# Designing a minibinder against a Zn-finger NTP pyrophosphohydrolase

Our target is a Zn-finger containing NTP pyrophosphohydrolase from Hyphomicrobiales, possibly just one domain of it.

Target sequence: MHCPTVPKAFVYLTRGERDLLLVSHPMHPEAGLQVPAGTVEPGEDPEEAARRELPEESGLSAFRIERYLGEHTYDMRPFGREQVHRRFFFHAVLIGEAPERWRHEERHAGPAPIPLEFFWWDLGAGRPDLIAGHGKMLRHLLDG

Starting binder: MSIEEKVEKIAKKFIREFMKNKPAGFGEVLKKIQEKYSDEEDKELGKLIIKEVEVVFEIIKRF

Backbone model:
Amino acid sequence: MHCPTVPKAFVYLTRGERDLLLVSHPMHPEAGLQVPAGTVEPGEDPEEAARRELPEESGLSAFRIERYLGEHTYDMRPFGREQVHRRFFFHAVLIGEAPERWRHEERHAGPAPIPLEFFWWDLGAGRPDLIAGHGKMLRHLLDG
Amino acid sequence: MSIEEKVEKIAKKFIREFMKNKPAGFGEVLKKIQEKYSDEEDKELGKLIIKEVEVVFEIIKRF
Repeated sequence: MHCPTVPKAFVYLTRGERDLLLVSHPMHPEAGLQVPAGTVEPGEDPEEAARRELPEESGLSAFRIERYLGEHTYDMRPFGREQVHRRFFFHAVLIGEAPERWRHEERHAGPAPIPLEFFWWDLGAGRPDLIAGHGKMLRHLLDG
Repeated sequence: MSIEEKVEKIAKKFIREFMKNKPAGFGEVLKKIQEKYSDEEDKELGKLIIKEVEVVFEIIKRF
């Protein structure tokens, strides 16, 4: 018996040389730190999903996808969800300006929106500890 | 320290341990909390911790 595979797009958005966009949950800080991500919809390839999800979640629109970093399978069954995520990771680069820290509501957060808070992490200070495997491909972003 | 801050700190510990070990599963985390906070004086705290863990898992599941 197999578990359904759900494709997901994950975005490592950088600003300048070393700033990585992270997501926190101010109403539930124990959820840890994440990066923007979302489900790849029918008829959409993972890069199209990355281009759609980043503005939907963060409100940022001025960026470009720089490259594909690879894929990683993450098992959601320990969280009580009978599915496996096939995660496609992209490096994106901020083109315009962004605040140092801002809040944005997730549009597809179910019955009540959950506020998201966005901020920049200095990768020169070390690799961030991201929950739920969100940091899996950070090594490929940092490859020299 | 407020009750909310205490609940958040305790929930964070259980969530971190779950992430390190992964094989425990969602139900096992809840069971461990129920067992640890089973005394009459702790059971309301245990309920608050479980609620917070459930919210965090819903957040994680959305991505």

Every structure and binding effect we discuss is a computed prediction, not a measurement.

## 1. F26D and R62H

We begin with two mutations. The binder's Phe26 lies against target Phe79 and Gly80 and shares a backbone hydrogen bond with Pro78. Its Arg62 rests on target Ala109 and Ile114.

Predicted binding is essentially unchanged, so the starting design remains the running best. Asp26 keeps only the Gly80 contact, while His62 hydrogen-bonds to target Glu106 and, through its backbone, to Lys8. Gains and losses may be cancelling.

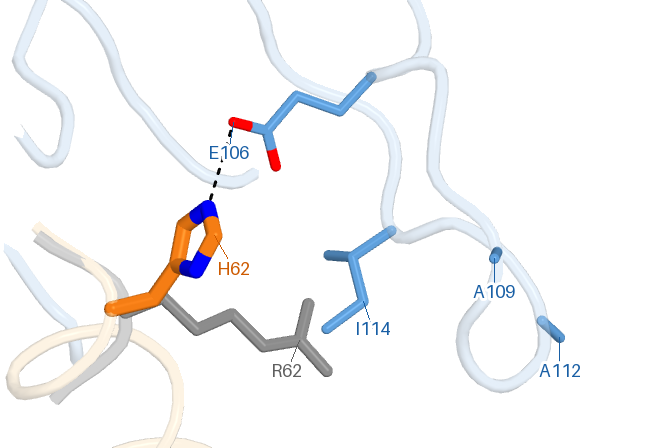
R62H beside target Glu106, Ala109 and Ile114, with the old side chain gray, the new one orange and target residues blue. These views use one predicted model apiece and draw its polar contacts as dashes; the text counts only contacts that most of the models share.

## 2. F18V and I59V

Now two hydrophobic side chains shrink. Binder Phe18, in a loop, touches target Pro78 and Phe79. Ile59, in helix 3, sits among target His25, His28, Ala31 and Ile114.

The pair is predicted to be tolerated, but is not carried forward. Val18 loses Phe79 and Val59 loses Ala31. Both keep their other partners, which may be enough.

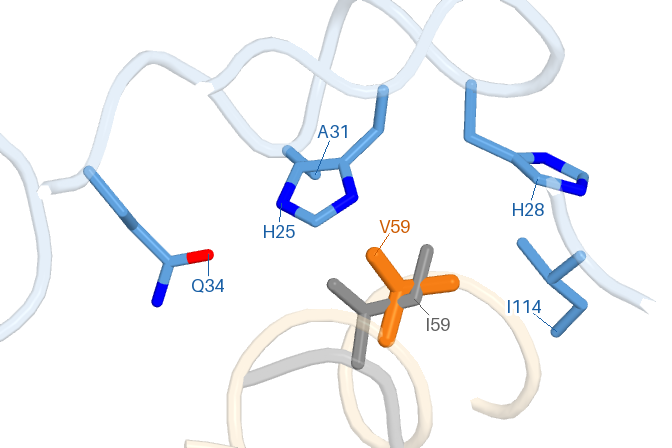
I59V among target His25, His28, Ala31, Gln34 and Ile114.

## 3. K12S

Lys12, in the binder's first helix, leans on target Glu30. What happens with serine?

Predicted binding is about the same, and the running best stands. Ser12 only grazes Glu30, so the lysine seems to contribute little, despite its complementary charge.

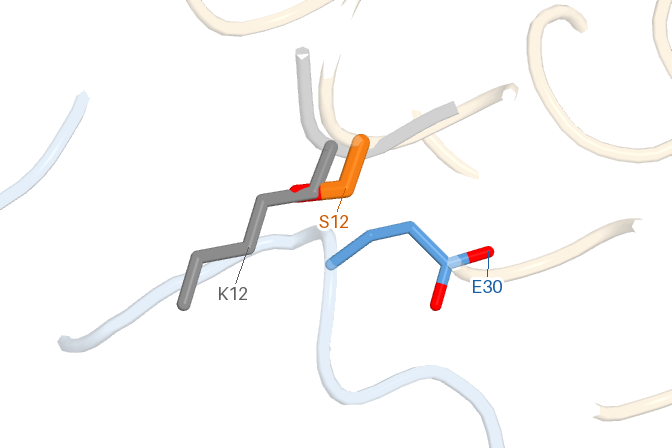
K12S next to target Glu30.

## 4. E8I and I15K

Staying on that helix, we change Glu8, which brushes target Met27 and Glu30, and Ile15, which rests against Glu30.

Here predicted binding is reduced, and we discard the pair. The binder cannot be placed reliably, so we have no new contacts to read. Lysine beside a glutamate looks attractive on paper, but it may cost useful hydrophobic packing. The isoleucine at position 8 could also be responsible.

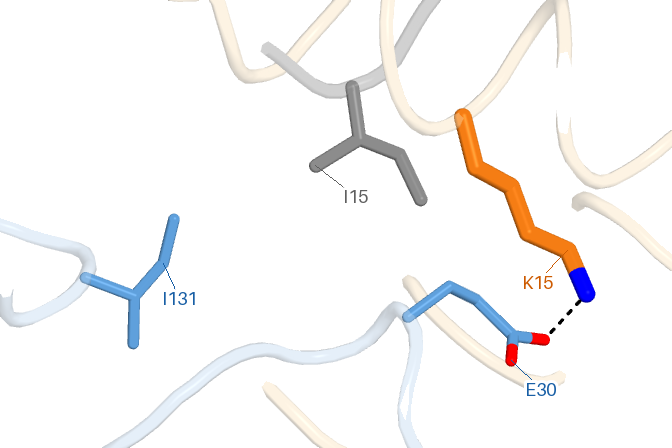
I15K near target Glu30 and Ile131.

## 5. F57W and F63V

The binder's Phe57 meets target Phe79. Its last residue, Phe63, contacts target Gln34, Ala37, Glu57 and His134, with a backbone hydrogen bond to Lys8.

This combination is predicted to be damaging and is dropped. No dependable pose emerges. Tryptophan might crowd Phe79, or valine might be too short to reach the partners of Phe63; this step cannot separate the two.

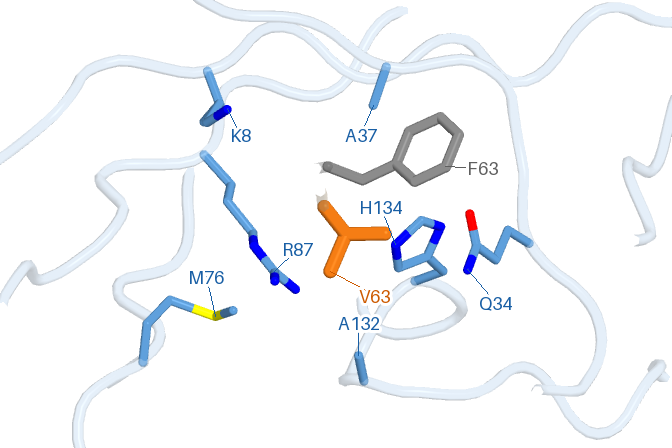
F63V with target Lys8, Gln34, Ala37 and His134 among the surrounding residues.

## 6. V56M

Val56, in the binder's third helix, fits against target Glu30 and Ala31.

With methionine there, predicted binding is reduced, and we keep the valine. The pose becomes uncertain, but this time a single mutation is responsible. A plausible reading is that the helix lies too close to the target here to accommodate a long, flexible side chain.

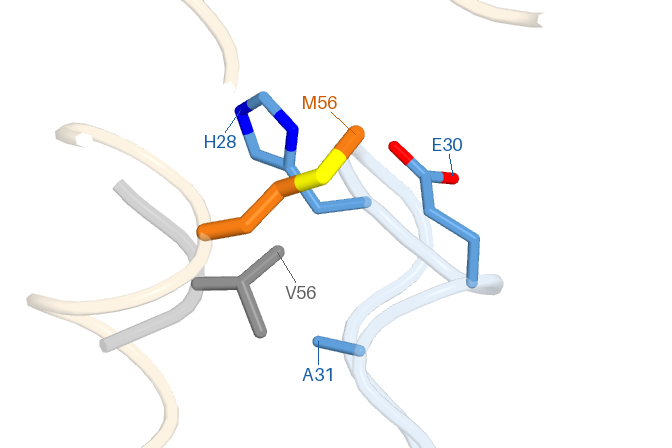
V56M facing target His28, Glu30 and Ala31.

## 7. A11N

Next is binder Ala11, in helix 1, which has no consistent contact with the target.

Asparagine is predicted to be tolerated, though we do not adopt it. Treat that verdict cautiously, because this variant's position on the target is uncertain and no contacts are available to explain it.

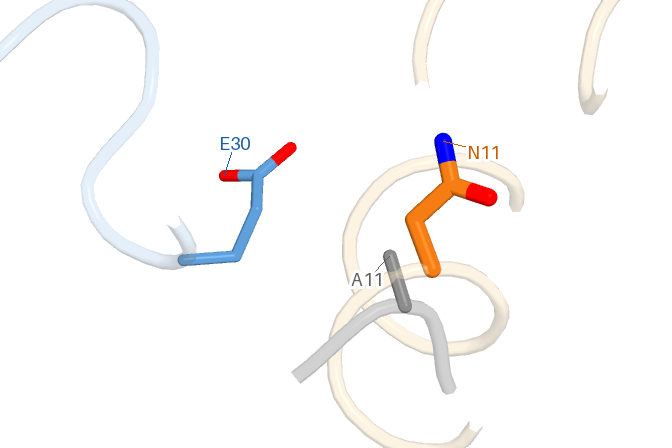
A11N in the neighborhood of target Glu30.

## 8. E8N

We return to binder Glu8, with its glancing contacts to target Met27 and Glu30, and substitute asparagine.

Predicted binding is effectively unchanged, leaving the starting design as the running best. Asn8 settles against Glu30. Apparently, removing a negative charge near that glutamate is not enough to make a difference.

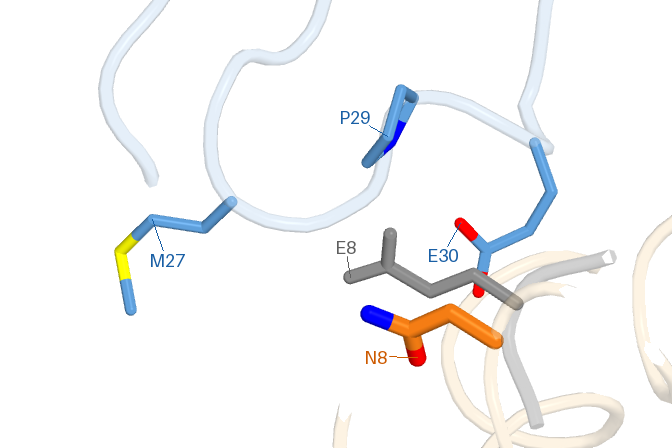
E8N alongside target Met27, Pro29 and Glu30.

## 9. I15Y and R62S

These mutations lie on different binder helices. Ile15 contacts target Glu30, and Arg62 contacts target Ala109 and Ile114.

Together they are predicted to be damaging, and neither is kept. Again the placement is unreliable. Position 62 has already accepted histidine, and both pairs that replace Ile15 have fared worse, so suspicion falls on the bulky tyrosine. That remains an inference.

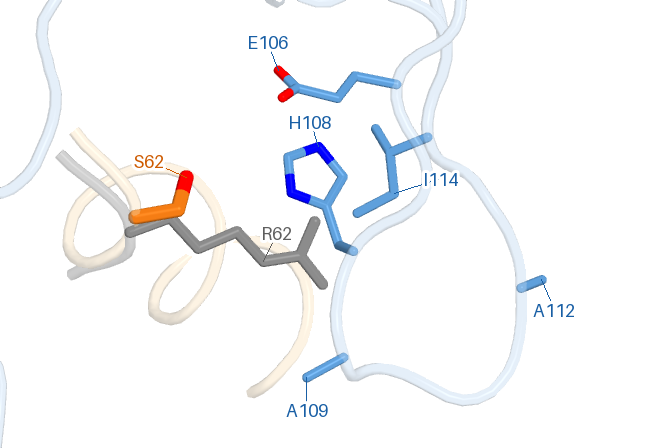
R62S near target Glu106, His108, Ala109 and Ile114.

## 10. E8Q

Binder Glu8, still only skimming target Met27 and Glu30, now becomes glutamine.

Predicted binding is improved, and this design becomes the running best. Gln8 lies against Glu30 and hydrogen-bonds to the backbone of Met27. Think about the chemistry: glutamate has the length but normally cannot donate a hydrogen bond, while asparagine can donate one but is a carbon shorter. Glutamine probably succeeds by combining the amide with the reach.

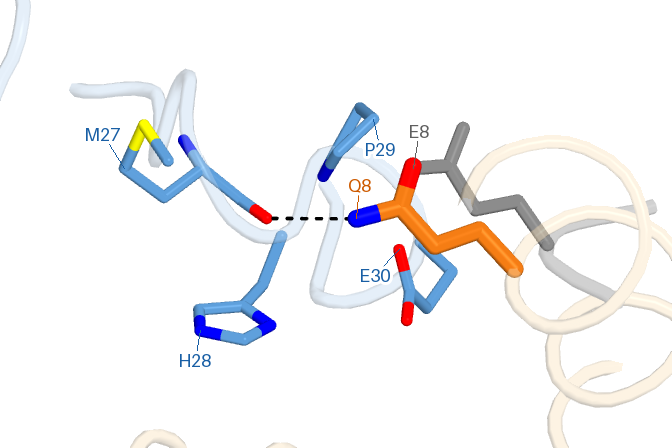
E8Q beside target Met27, His28, Pro29 and Glu30.

## 11. K61A and R62S

In the running best, Lys61 lies along target Met76, Phe79 and Arg81, with a backbone hydrogen bond to Arg81. Arg62 now forms a salt bridge with target Glu106 and a backbone hydrogen bond to Lys8.

Shortening both is predicted to be tolerated, and the running best stays as it is. The backbone bonds survive. The Glu106 bridge goes, but binder Glu58 pairs with target Arg81, perhaps compensating. Notice that serine is acceptable at position 62 here, which strengthens our suspicion of Tyr15.

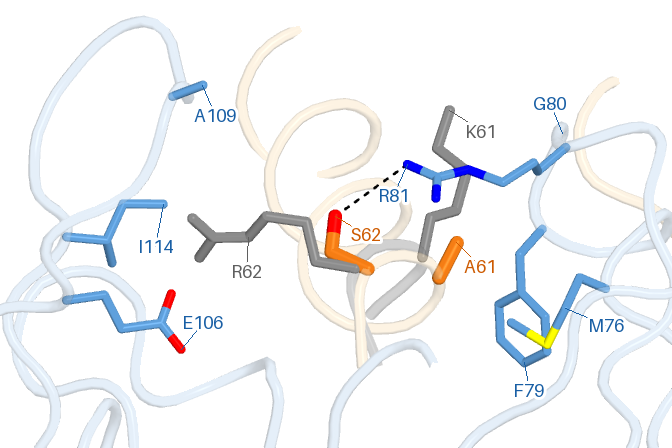
K61A and R62S with target Met76, Phe79, Arg81, Glu106 and Ile114.

## 12. F26L and K47A

Binder Phe26 touches target Phe79 and has its backbone bond to Pro78. Lys47, in helix 3, makes no lasting target contact.

We see no real change in predicted binding and set the pair aside. Leu26 gives up Phe79 but preserves the Pro78 bond. As in step 1, the aromatic ring looks dispensable.

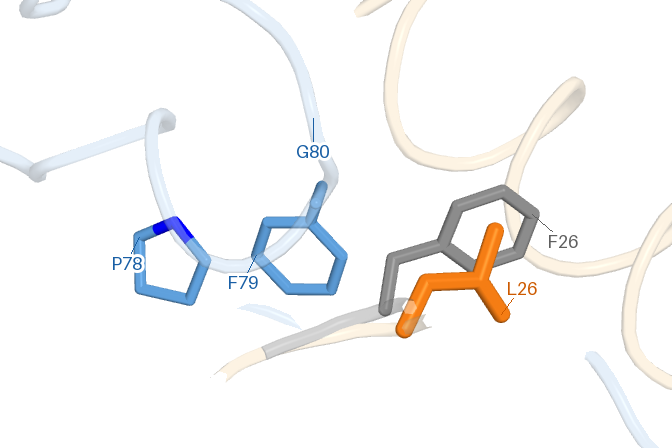
F26L against target Pro78, Phe79 and Gly80.

## 13. Q8L and I60Q

Here a polar binder residue turns hydrophobic and a hydrophobic one turns polar. Gln8 bonds to the target's Met27 backbone and touches Glu30, while Ile60 contacts target Phe79 and Ile131.

Predicted binding is reduced, with no trustworthy pose, so both mutations are discarded. Leucine cannot make the glutamine's side-chain hydrogen bond, and Gln60 would bring an amide onto a greasy patch. Either could explain the loss.

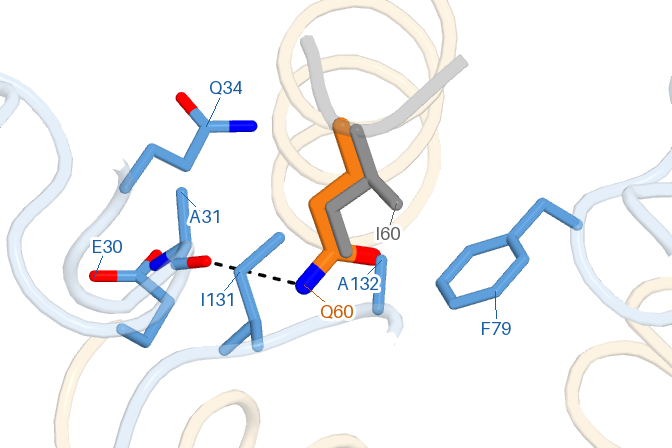
I60Q near target Ala31, Gln34, Phe79 and Ile131.

## 14. K61A

This time binder Lys61 changes alone. It contacts target Met76, Phe79 and Arg81, bonding to the last through its backbone.

The mutation is predicted to be tolerated and is not adopted. Ala61 retains only a packing contact with Arg81, and the salt bridge from binder Glu58 to Arg81 appears again. It looks like an even trade.

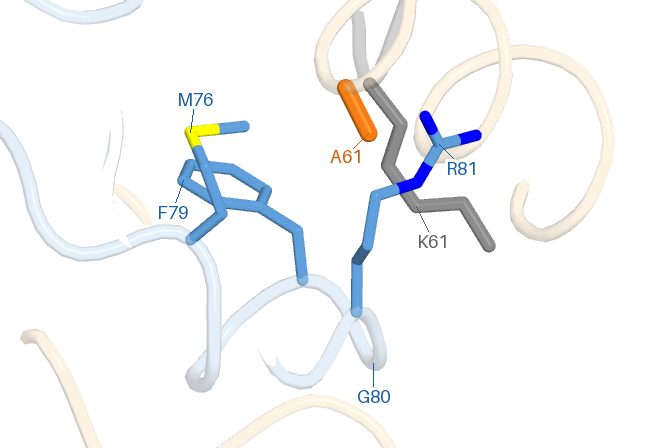
K61A beside target Met76, Phe79, Gly80 and Arg81.

## 15. M19D and F26L

Met19, in the binder's loop after helix 1, touches target Phe79 and Ile131. Phe26 still contacts target Phe79 and bonds to the Pro78 backbone.

The pair is predicted to be advantageous, and both mutations join Gln8 in the running best. Asp19 stays against Ile131 and hydrogen-bonds to the backbone of target Ala132, while Leu26 keeps the Pro78 bond. Nearby, binder Arg16 forms a salt bridge with target Asp129, and binder Lys22 bonds to target Tyr74.

These polar links may outweigh some lost packing. F26L brought no gain in step 12, which points toward Asp19, but we never see that mutation alone.

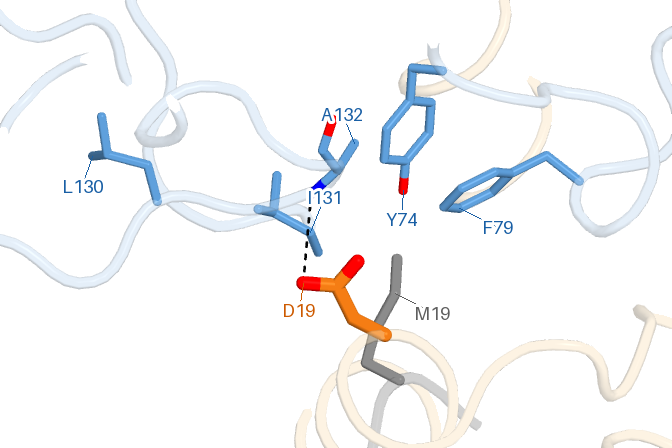
M19D near target Tyr74, Phe79, Ile131 and Ala132.

## 16. F63Q

At the binder's C-terminus, Phe63 now rests on target His25 and Gln34, with its backbone bonded to Lys8.

Glutamine improves predicted binding, giving us a new running best. Gln63 keeps the Lys8 bond and hydrogen-bonds to both His25 and Gln34. These polar neighbors plausibly suit an amide better than a ring, which could only lie against them. The gain comes even though binder Leu26 loses its bond to target Pro78.

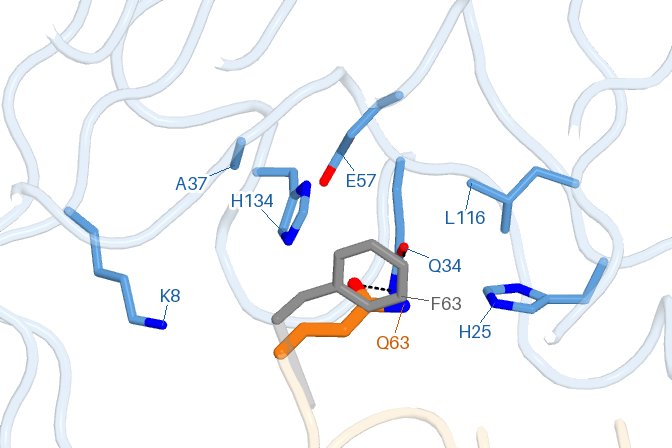
F63Q among target Lys8, His25, Gln34 and His134.

## 17. E17K and E41G

Neither binder Glu17, in helix 1, nor Glu41, in helix 3, contacts the target consistently.

Predicted binding is improved, and we carry both mutations forward. The new residues make no steady contact either, but the binder shifts on the target. Its Leu26 regains Pro78 and touches Phe79, and its Glu58 pairs with Arg81. Meanwhile, the binder's Gln8, Arg16 and Asp19 let go of target Glu30, Asp129 and Ile131, respectively.

The effect seems indirect, perhaps through overall charge or helix geometry. The contacts do not tell us which mutation matters.

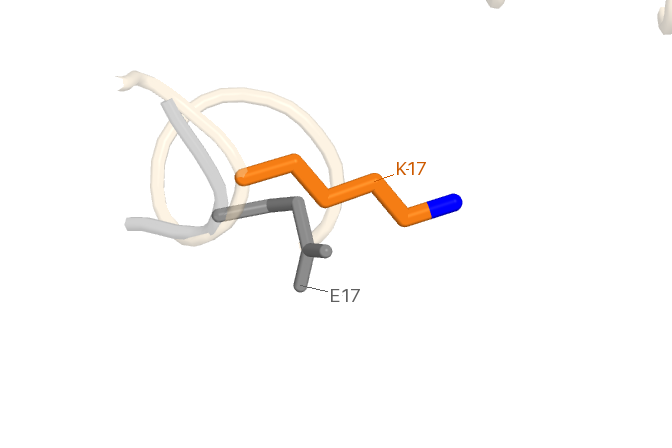
E17K, with the old binder overlaid on the new pose and no target residue close enough to draw.

## 18. K61A

In this pose, binder Lys61 touches target Phe79 and Arg81, bonds to the Gly80 backbone, and uses its own backbone to bond to Arg81. Its positive charge sits near that of Arg81.

Alanine is now predicted to be advantageous and enters the running best. Ala61 simply rests against Arg81. Why does a mutation that was neutral in step 14 help here? Probably the shifted pose brings the like charges together, so removing the lysine now relieves a repulsion.

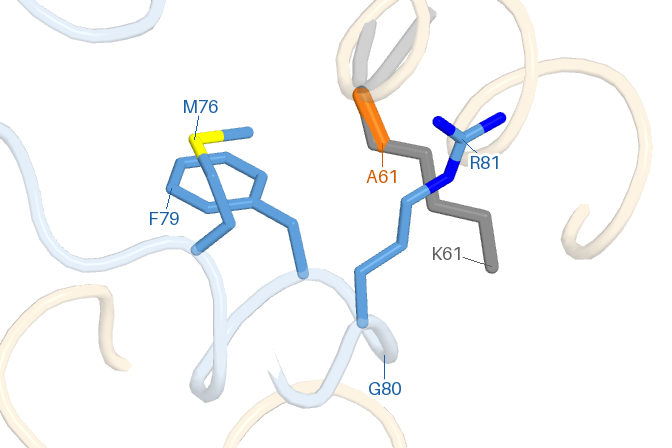
K61A with target Met76, Phe79, Gly80 and Arg81.

## 19. P23W

Pro23, in the binder's loop before helix 2, lies against target Arg77.

With tryptophan, predicted binding is greatly reduced, and the proline stays. Trp23 finds no steady partner. Binder Leu26 loses target Phe79, and Ile59 and Ile60 both lose target Ala31. New contacts, including a salt bridge from binder Lys20 to target Asp129, do not compensate. Proline's rigid ring may hold the loop in a shape that seats the rest of the interface.

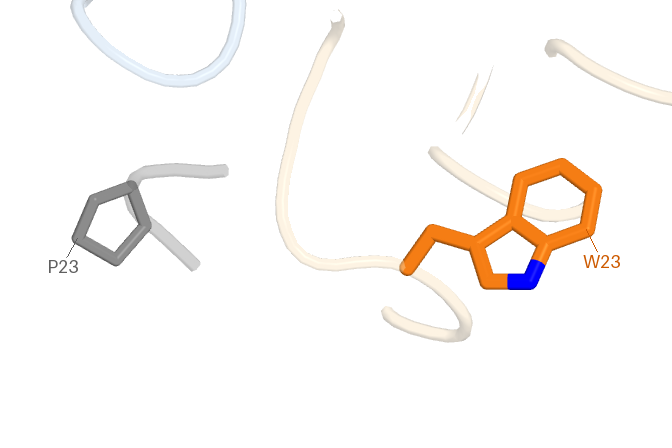
P23W, with the old binder overlaid on the new pose and no target residue near enough to show.

## What this target wants

The best design overall comes from step 18 and carries E8Q, E17K, M19D, F26L, E41G, K61A and F63Q. Its predicted binding is greatly improved over the start, and its interface is modelled with confidence.

Final binder: MSIEEKVQKIAKKFIRKFDKNKPAGLGEVLKKIQEKYSDEGDKELGKLIIKEVEVVFEIIARQ

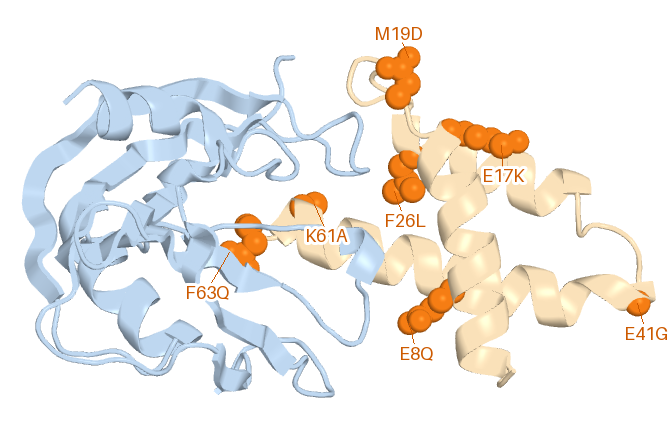
The final complex, with the target pale blue, the binder pale orange and the side chains that differ from the start as orange spheres.

The predictions favor a hydrophobic core centered on the binder's third helix. Val55, Val56, Ile59 and Ile60, with Ile15 from helix 1, cover the target's stretch from His25 to Ala31 and reach Ile114 and Ile131. Binder Phe18, Pro23, Leu26 and Phe57 hold the target loop from Arg77 to Phe79.

Around that core, they favor well-placed polar groups. Binder Gln8 reaches the Met27 backbone, Glu52 bonds to target His28, and Glu58 and Arg62 pair with target Arg81 and Glu106, although Arg62 appears replaceable. Position 61 does best small and uncharged in the final pose. Glutamine beats phenylalanine at position 63, and Asp19 arrives in a favorable pair. Hold those two explanations loosely, since the final model shows Gln63 only touching target His134 and no steady contact for Asp19.

The predictions argue most clearly against methionine at binder position 56 and tryptophan in place of Pro23. On the weaker evidence of paired mutations, they also discourage lysine or tyrosine at 15, hydrophobic residues at 8, glutamine at 60, and F57W together with F63V. And when the pose moves, they favor revisiting neutral mutations, especially any that remove a positive charge beside the target's Arg81.